# Annotated Variants of a Nanobody Against a DUF2283 Domain-Containing Protein

The target is a DUF2283 domain-containing protein from the Microgenomates group.

Target sequence: MARVKYRYDQEDDVLMVFLGKGKIDDAQQSGNIISHLSAKGELLLLEILNASKFLKETSEVFPKEVKQQALAS

Starting nanobody, numbered sequentially from its first residue: EVQLVESGGGLVQPGGSLRLSCAASDYKFIILKMGWYRQAPGKGREFVAAISLSGSTRYADSVKGRFTISRDNSKNTVYLQMNSLRAEDTAVYYCAAEGSGTYGFAYWGQGTQVTVSS

Computed backbone of the complex, before any changes:
């Protein structure tokens, strides 16, 4: 059973999601997300680049009224 | 236990160039940041450069524009290209690494000597 661990790198504004252990063999990037894989193709680590901007841009997809209600509590 | 092995040091004239390499082996964790520190005789260990897993770089002000850090993540190897070398760059250069189970640079190599002298 894998326990998901997170680390935010404030200097680089990267959110890291640890999904496994081992040696990274390959990396695949889609937009602001880098997937790091083992030689067997196992997903070991996700890096979410520009994490603060990513969250801000994702929030802009939601209607302003919905965001205001979620933040007003 | 992770091992970091530096290579590429040597004697070079002022204005010359060297390329340092450091390979990581014997590890069971994800290596995150890698970097270089240096220590001149009688001085403390000084930050030189670092590079993240995603390729973000940082440099000490004294080396900006002259040194370039890079890495090959498939080999877990970090490089330091040192150009326009000066006498004050003379030091033992240490490779350092941050693992997924640590905060900050917790793993260190044995060092490689760089000497800039005519």
């Amino acid at each position: 059973m894998a326990r998901v661990k997170y680390r935010y790198d404030q200097e680089d504004d990267v959110l890291m999601v640890f999904l496994g252990k081992g040696k990274i063999d390959d990396a695949q990037q889609s937009g602001n997300i880098i997937s790091h894989l083992s030689a067997k193709g196992e997903l070991l680590l996700l890096e979410i680049l520009n994490a603060s901007k990513f969250l801000k841009e994702t929030s802009e997809v939601f209607p302003k009224e919905v965001k205001q209600q979620a933040l007003a509590s | 236990e992770v091992q970091l092995v530096e290579s590429g040091g040597g004697l070079v004239q002022p204005g010359g160039s060297l390329r340092l390499s450091c390979a990581a082996s014997d590890y069971k964790f994800i290596i995150l940041k890698m970097g270089w520190y240096r220590q001149a005789p009688g001085k403390g260990r000084e930050f030189v450069a670092a590079i993240s897993l995603s390729g973000s770089t940082r440099y000490a002000d004294s080396v900006k524009g002259r040194f370039t850090i890079s890495r090959d993540n498939s080999k877990n190897t970090v490089y330091l290209q040192m150009n326009s070398l000066r006498a004050e760059d003379t030091a033992v250069y240490y490779c350092a690494a941050e693992g997924s189970g640590t905060y900050g640079f917790a793993y260190w190599g044995q060092g490689t000597q760089v000497t800039v002298s005519s």

Nothing here was measured in a laboratory: the structures are computed models, and each effect was called from a structure prediction model's own score for the interface.

## CDR loops near Arg7, Glu11 and Asp12

The first variant combined S52Y in CDR2 with E98L in CDR3. Its log entry would read: binder likely looser than the parent, by prediction. In the parent, which here was the starting nanobody, Ser52 sat only at the margin of the target's Asp12, while Glu98 formed a salt bridge with the target's Arg7. Neither Tyr52 nor Leu98 was placed with confidence. Leucine has no charge to offer Arg7, which may account for part of the loss, but the two mutations were not separated. The parent was kept.

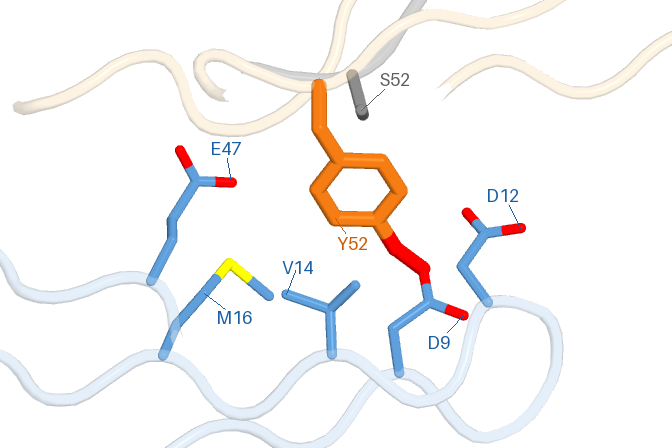
Close-up of S52Y, with the old side chain in gray, the new one in orange and target residues Asp9, Asp12, Val14, Met16 and Glu47 in blue. In every panel, a dashed line is a polar contact in that particular model; some don't hold up in repeat predictions, and the text doesn't count them.

The next variant carried Y27L in CDR1 and R58N in CDR2. The Y27L, R58N mutant should bind the target less avidly than the parent, according to the model. Tyr27 had packed against the target's Lys23. Arg58 had done more: it formed salt bridges with Glu11 and Asp12, packed against Glu11 and hydrogen-bonded to that residue's backbone. The model gave no reliable position for either replacement. Asparagine is neutral, so it could not have restored the charge pairing with the two acids, a likely contributor to the loss. The starting nanobody remained the parent.

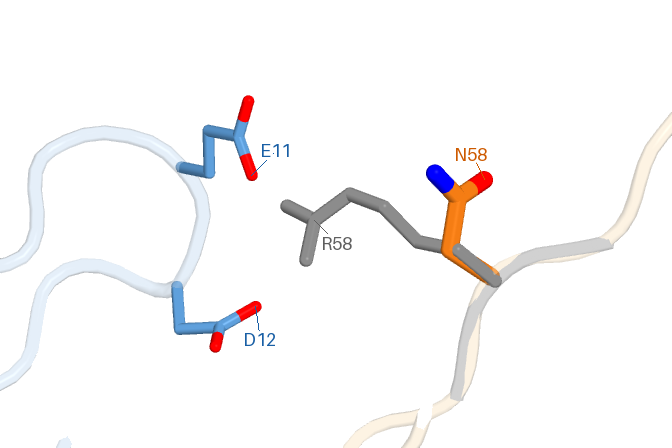
Close-up of R58N, laid onto the earlier design's pose, with target residues Glu11 and Asp12.

## CDR2 across Asp12, Val14 and Ile24

S56Y in CDR2 was then paired with G99D in CDR3. I'd call S56Y with G99D a predicted winner for binding the target. Ser56 had made a hydrogen bond to Asp12; Tyr56 instead packed against Asp12 and Val14. Residue 99 only grazed Arg7, both as glycine and as aspartate. Elsewhere, the binder's Phe29 gained packing against the target's Lys21. The larger aromatic surface of Tyr56 may have helped, though the pair was tested only together. Both mutations were carried forward into a new parent.

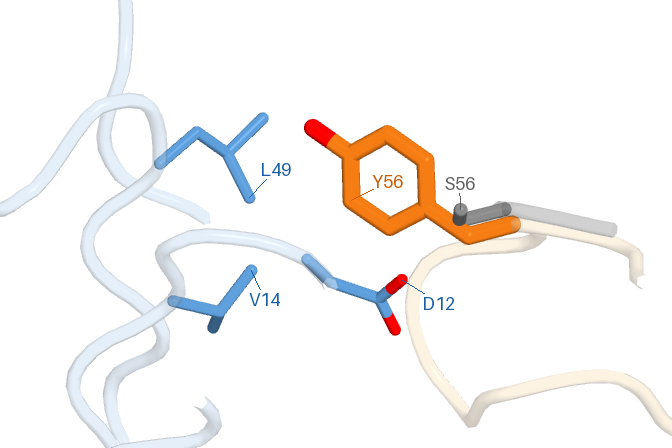
Close-up of S56Y, with target residues Asp12, Val14 and Leu49.

On that parent, the following variant introduced F29I in CDR1 and R58E in CDR2. Its log entry would read: binder likely looser than the parent, as modelled. Phe29 had packed against Lys21, whereas Ile29 made only slight contact with Gly22. At position 58, the arginine that had paired with Glu11 and Asp12 gave way to a glutamate lying close to Glu11. Two negative charges side by side should repel, which probably hurt. Asp99 gained a backbone hydrogen bond to Arg7, evidently not enough to compensate. Neither mutation was kept.

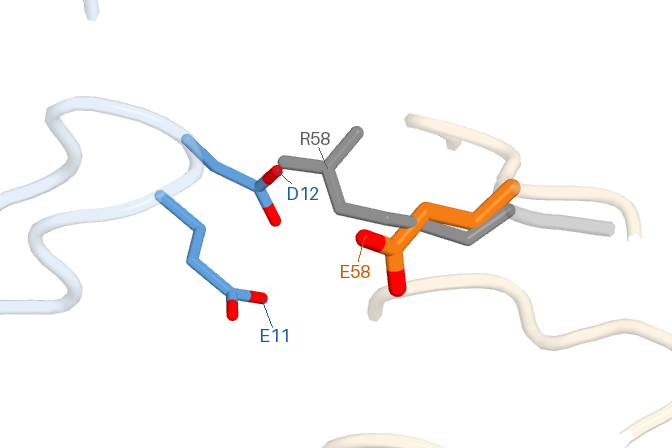
Close-up of R58E, with target residues Glu11 and Asp12.

L53D, in CDR2, was tested alone. The L53D mutant should bind the target far less avidly than the parent, by prediction. Leu53 had packed against the target's Ile24, His36 and Glu47, and Asp53 had no dependable placement. Because this was a single mutation, the large predicted loss belongs to it. A charged side chain is a poor substitute for leucine beside Ile24, and a negative one is also unwelcome near Glu47. Leu53 was retained.

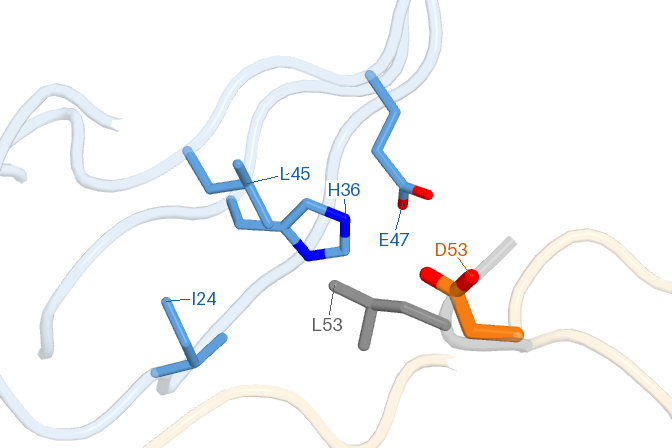
Close-up of L53D, with target residues Ile24, His36, Leu45 and Glu47.

The next variant joined F29V in CDR1 to Y56F in CDR2. I'd call F29V with Y56F neutral for binding the target, on the computed evidence. Phe56 preserved the packing of Tyr56 against Asp12 and Val14, so the tyrosine's hydroxyl seems to have mattered little. Phe29's packing against Lys21 shrank to a light touch on Gly22 as Val29, while Asp99 gained a backbone hydrogen bond to Arg7. Small opposing effects could still have cancelled. The parent was unchanged.

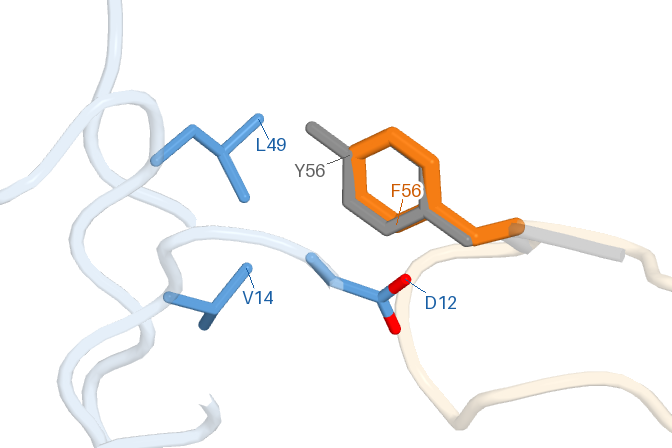
Close-up of Y56F, with target residues Asp12, Val14 and Leu49.

## CDR1 and CDR3 around Lys23 and Arg7

Y27D in CDR1 was combined with S100Q in CDR3. The log entry would read: binder likely on par with the parent, by prediction. Asp27 still packed against Lys23, as Tyr27 had. Gln100 kept the backbone hydrogen bond to Arg7 and the packing against Phe18, and its side chain added a hydrogen bond to the backbone of Gly20. The preserved contacts fit an unchanged result, but they don't show why the extra hydrogen bond brought no visible benefit. The parent stood.

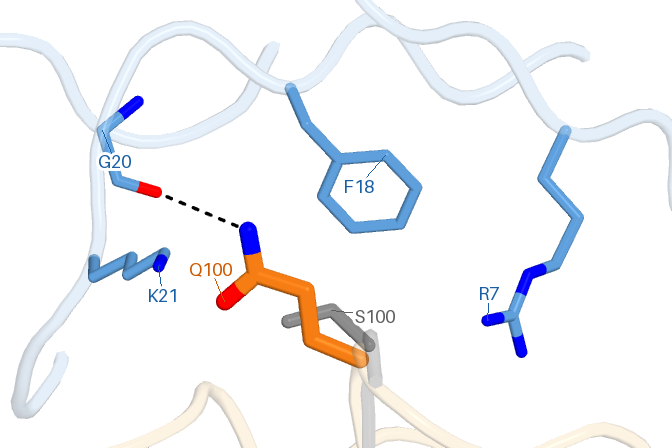
Close-up of S100Q, with target residues Arg7, Phe18, Gly20 and Lys21.

K33G in CDR1 came next, together with T102L in CDR3. The K33G, T102L mutant should bind the target less avidly than the parent, the model suggested. Lys33 had formed salt bridges with Asp9 and Glu11; Gly33 had no side chain to replace them and held no lasting contact. Leu102 kept the hydrogen bond to Arg7, which position 102 makes through its backbone. Leu32 lost its packing against Arg7, and Asp99 gained a backbone hydrogen bond there. The missing positive charge is the likelier cause, although the pair was not split. Lys33 and Thr102 stayed.

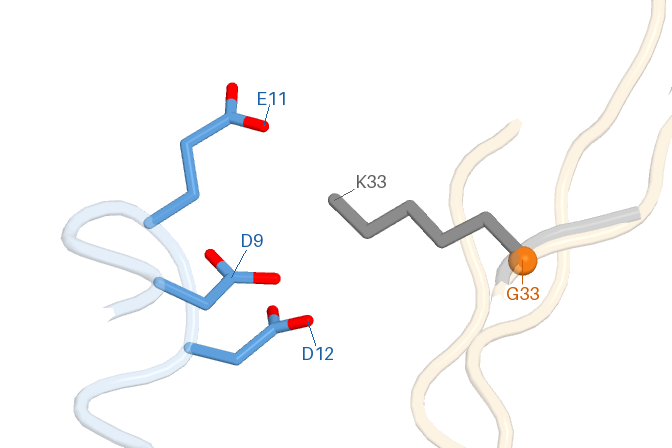
Close-up of K33G, with target residues Asp9, Glu11 and Asp12.

## The hydrophobic patch around Phe18, Ile24 and Leu44

I30F, in CDR1, was a single mutation. I'd call I30F a predicted winner for binding the target. Ile30 had packed against Ile24, Leu44 and Leu45, while Phe30 packed against Phe18, Ile24 and Leu44. There were trade-offs: Tyr27 lost its packing on Lys23, Phe29 lost Lys21 and Leu32 lost Phe18, while Asp99 gained its backbone hydrogen bond to Arg7. A plausible reason for the improvement is that the larger aromatic side chain suited this greasy patch better. Phe30 joined Tyr56 and Asp99 in the new parent.

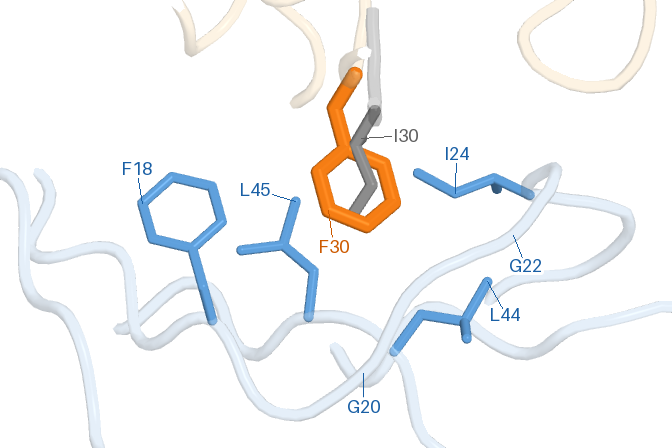
Close-up of I30F, with target residues Phe18, Gly20, Gly22, Ile24, Leu44 and Leu45.

Two CDR2 mutations followed together, L53F and Y56H. The log entry would read: binder likely much looser than the parent, by prediction. Leu53 had packed against Ile24, His36 and Glu47, and Tyr56 against Asp12 and Val14. Neither new side chain was confidently positioned, so the contacts cannot say which one did the damage. Phenylalanine is as hydrophobic as leucine but bulkier, so size may have been a problem at position 53. The parent kept Leu53 and Tyr56.

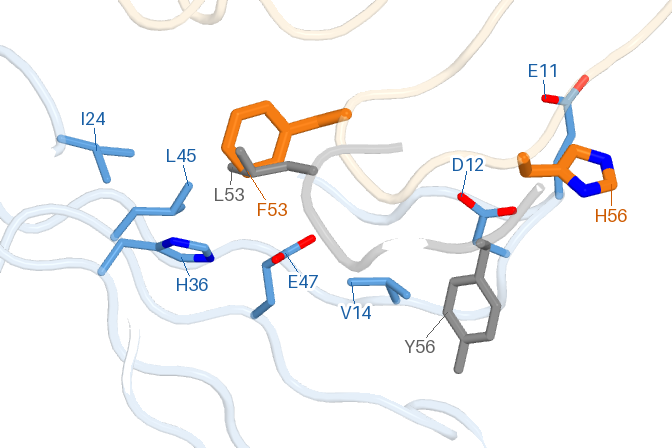
Close-up of L53F and Y56H, with target residues Glu11, Asp12, Val14, Ile24, His36, Leu45 and Glu47.

F29K, in CDR1, was then tried alone. The F29K mutant should bind the target just as the parent does, by prediction. In this parent Phe29 no longer had a stable contact with the target, and Lys29 found none either. A side chain that doesn't engage the target can plausibly be exchanged at little cost, even for a charged one. Phe29 was left in place.

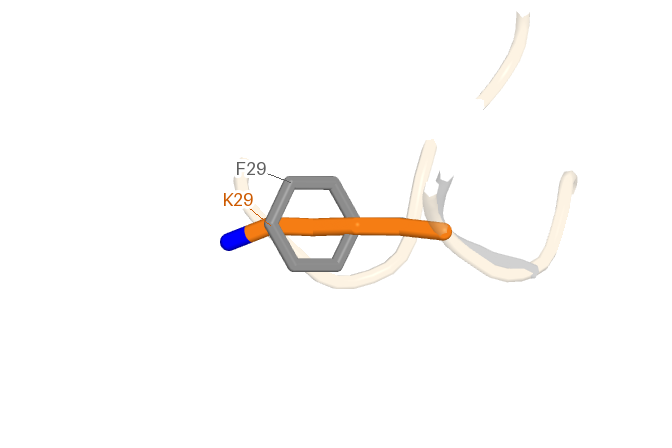
Close-up of F29K, where no target residue is close enough to be drawn.

## CDR2 between Asp12 and Glu47

The next variant held S54I and R58Y, both in CDR2. I'd call S54I with R58Y a clear loser for binding the target, as predicted. Ser54 had hydrogen-bonded to Glu47, partly through its own backbone; Ile54 packed against Ile34, Glu47 and Leu49 instead. Tyr58 still packed against Glu11 and hydrogen-bonded to Asp12, but the salt bridges of Arg58 were gone. Tyr56 also lost its packing on Val14. Giving up a polar group and a positive charge beside acidic residues probably outweighed the added packing, though the two shares can't be divided. The parent was retained.

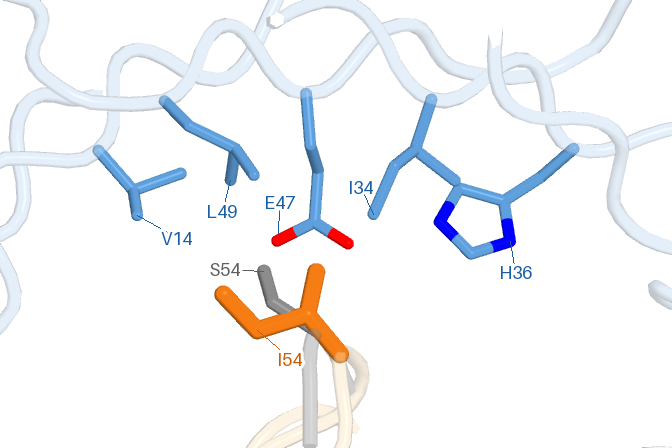
Close-up of S54I, with target residues Val14, Ile34, His36, Glu47 and Leu49.

Y27Q in CDR1 was paired with S54N in CDR2. The log entry would read: binder likely tighter than the parent, by prediction. Tyr27 had been only marginally in contact with Lys23, and Gln27 had no stable contact at all. Asn54 hydrogen-bonded to both Asp12 and Glu47, where Ser54 had reached only Glu47. Ser52 gained a hydrogen bond to Asp12, and Tyr56 lost Val14. The contacts point towards Asn54, whose polar side chain suits two acidic neighbors, but the pair was not separated. Gln27 and Asn54 were both carried into the parent.

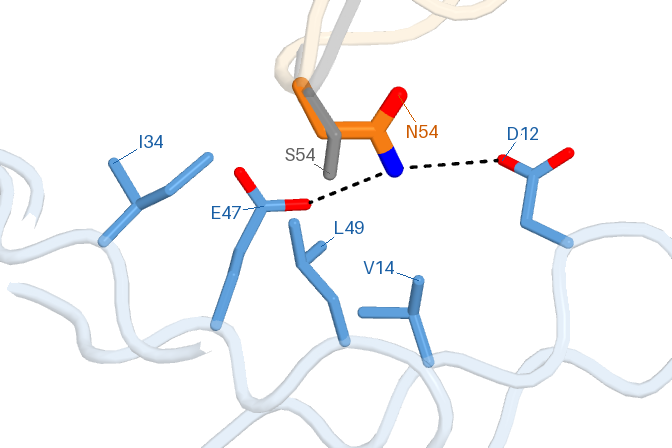
Close-up of S54N, with target residues Asp12, Val14, Ile34, Glu47 and Leu49.

S52F, also in CDR2, was made alone. The S52F mutant should bind the target far less avidly than the parent, according to the model. Ser52 had hydrogen-bonded to Asp12; Phe52 could only pack against it, while Asn54 gained packing on Glu47. A large nonpolar side chain can't replace a hydrogen bond to an acid, which probably explains much of the loss. Ser52 stayed.

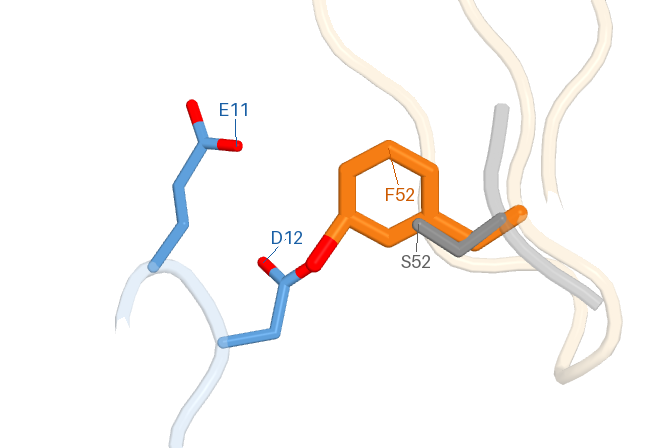
Close-up of S52F, with target residues Glu11 and Asp12.

F30I in CDR1 and Y56S in CDR2 returned two positions to their starting residues. I'd call F30I with Y56S a heavy loser for binding the target, by prediction. Phe30 had packed against Phe18, Ile24, Leu44 and Leu45; Ile30 kept all but Phe18, which Leu32 now packed against. Tyr56's packing on Asp12 became a hydrogen bond from Ser56, and Asn54 lost its own bond to Asp12. The loss of two aromatic side chains is a reasonable explanation, with the individual shares unknown. Phe30 and Tyr56 were kept.

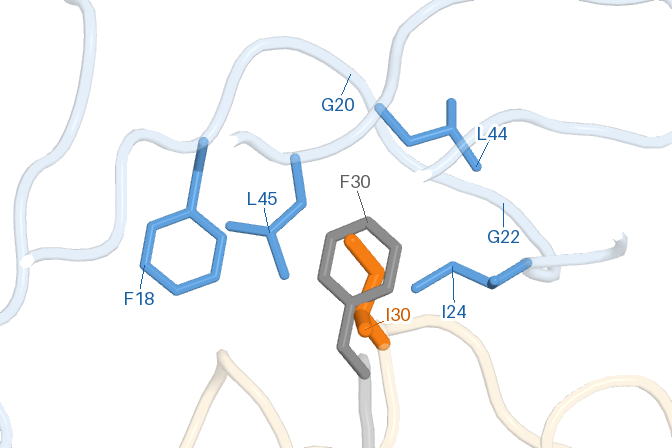
Close-up of F30I, with target residues Phe18, Gly20, Gly22, Ile24, Leu44 and Leu45.

The next variant put S52T and R58N together in CDR2. The log entry would read: binder likely looser than the parent, by prediction. Thr52 lost the hydrogen bond to Asp12 and merely brushed against it. Asn58 likewise kept only a faint contact with Glu11, where Arg58 had packed and formed a salt bridge. Lys33 lost its salt bridge with Asp9, and Asn54 its hydrogen bonds to Asp12 and Glu47. New packing by Leu53 on Leu45 and by Asn54 on Glu47 didn't make up for this. Weaker polar and charge pairing with the acids is the likely reason. The parent was unchanged.

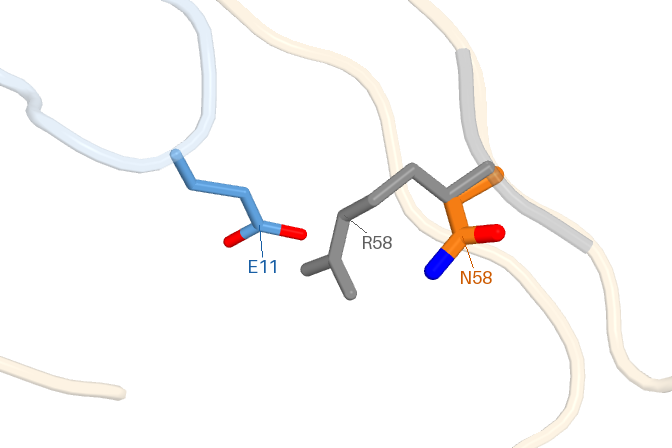
Close-up of R58N, with target residue Glu11.

## The finished design

The best design was therefore the parent carrying Y27Q, I30F, S54N, S56Y and G99D. It was predicted to bind far better than the starting nanobody, and its modelled interface was confident.

Finished nanobody: EVQLVESGGGLVQPGGSLRLSCAASDQKFFILKMGWYRQAPGKGREFVAAISLNGYTRYADSVKGRFTISRDNSKNTVYLQMNSLRAEDTAVYYCAAEDSGTYGFAYWGQGTQVTVSS

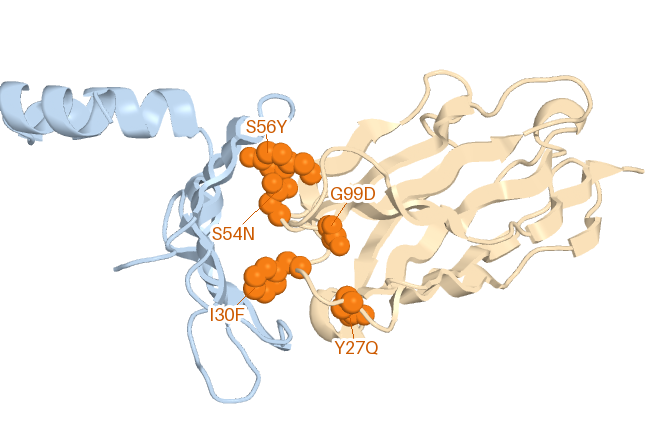
The whole final complex, with the target in pale blue, the binder in pale orange and the side chains that differ from the start as orange spheres.

## What this target wants from a binder

The predictions favor a binder that matches the target's charges around a hydrophobic center. Glu11, with Asp9 and Asp12 nearby, calls for positive side chains: Lys33 and Arg58. Every replacement tried at position 58 (asparagine, glutamate or tyrosine) came in a losing pair, as did the loss of Lys33. Across from Arg7, a negative residue such as Glu98 looks right, though its replacement was also tested only in a pair.

In the center, position 30 favors phenylalanine over isoleucine, facing Phe18, Ile24, Leu44 and Leu45. Position 53 favors leucine: aspartate alone was predicted to be very costly, and phenylalanine fared badly alongside a second mutation. Position 56 appears to want a flat aromatic side chain, tyrosine or phenylalanine, against Asp12.

Near Asp12 and Glu47, small polar residues fit best: Ser52 and, probably, Asn54. Bulky phenylalanine at 52 is best avoided, and isoleucine at 54 is doubtful. Positions 100 and 102 meet Arg7 through their backbones, so their side chains may be freer to vary. Positions 27 and 29 also look tolerant, since several quite different residues there cost nothing visible. The benefit of Asp99 remains unproven, because it arrived together with Tyr56.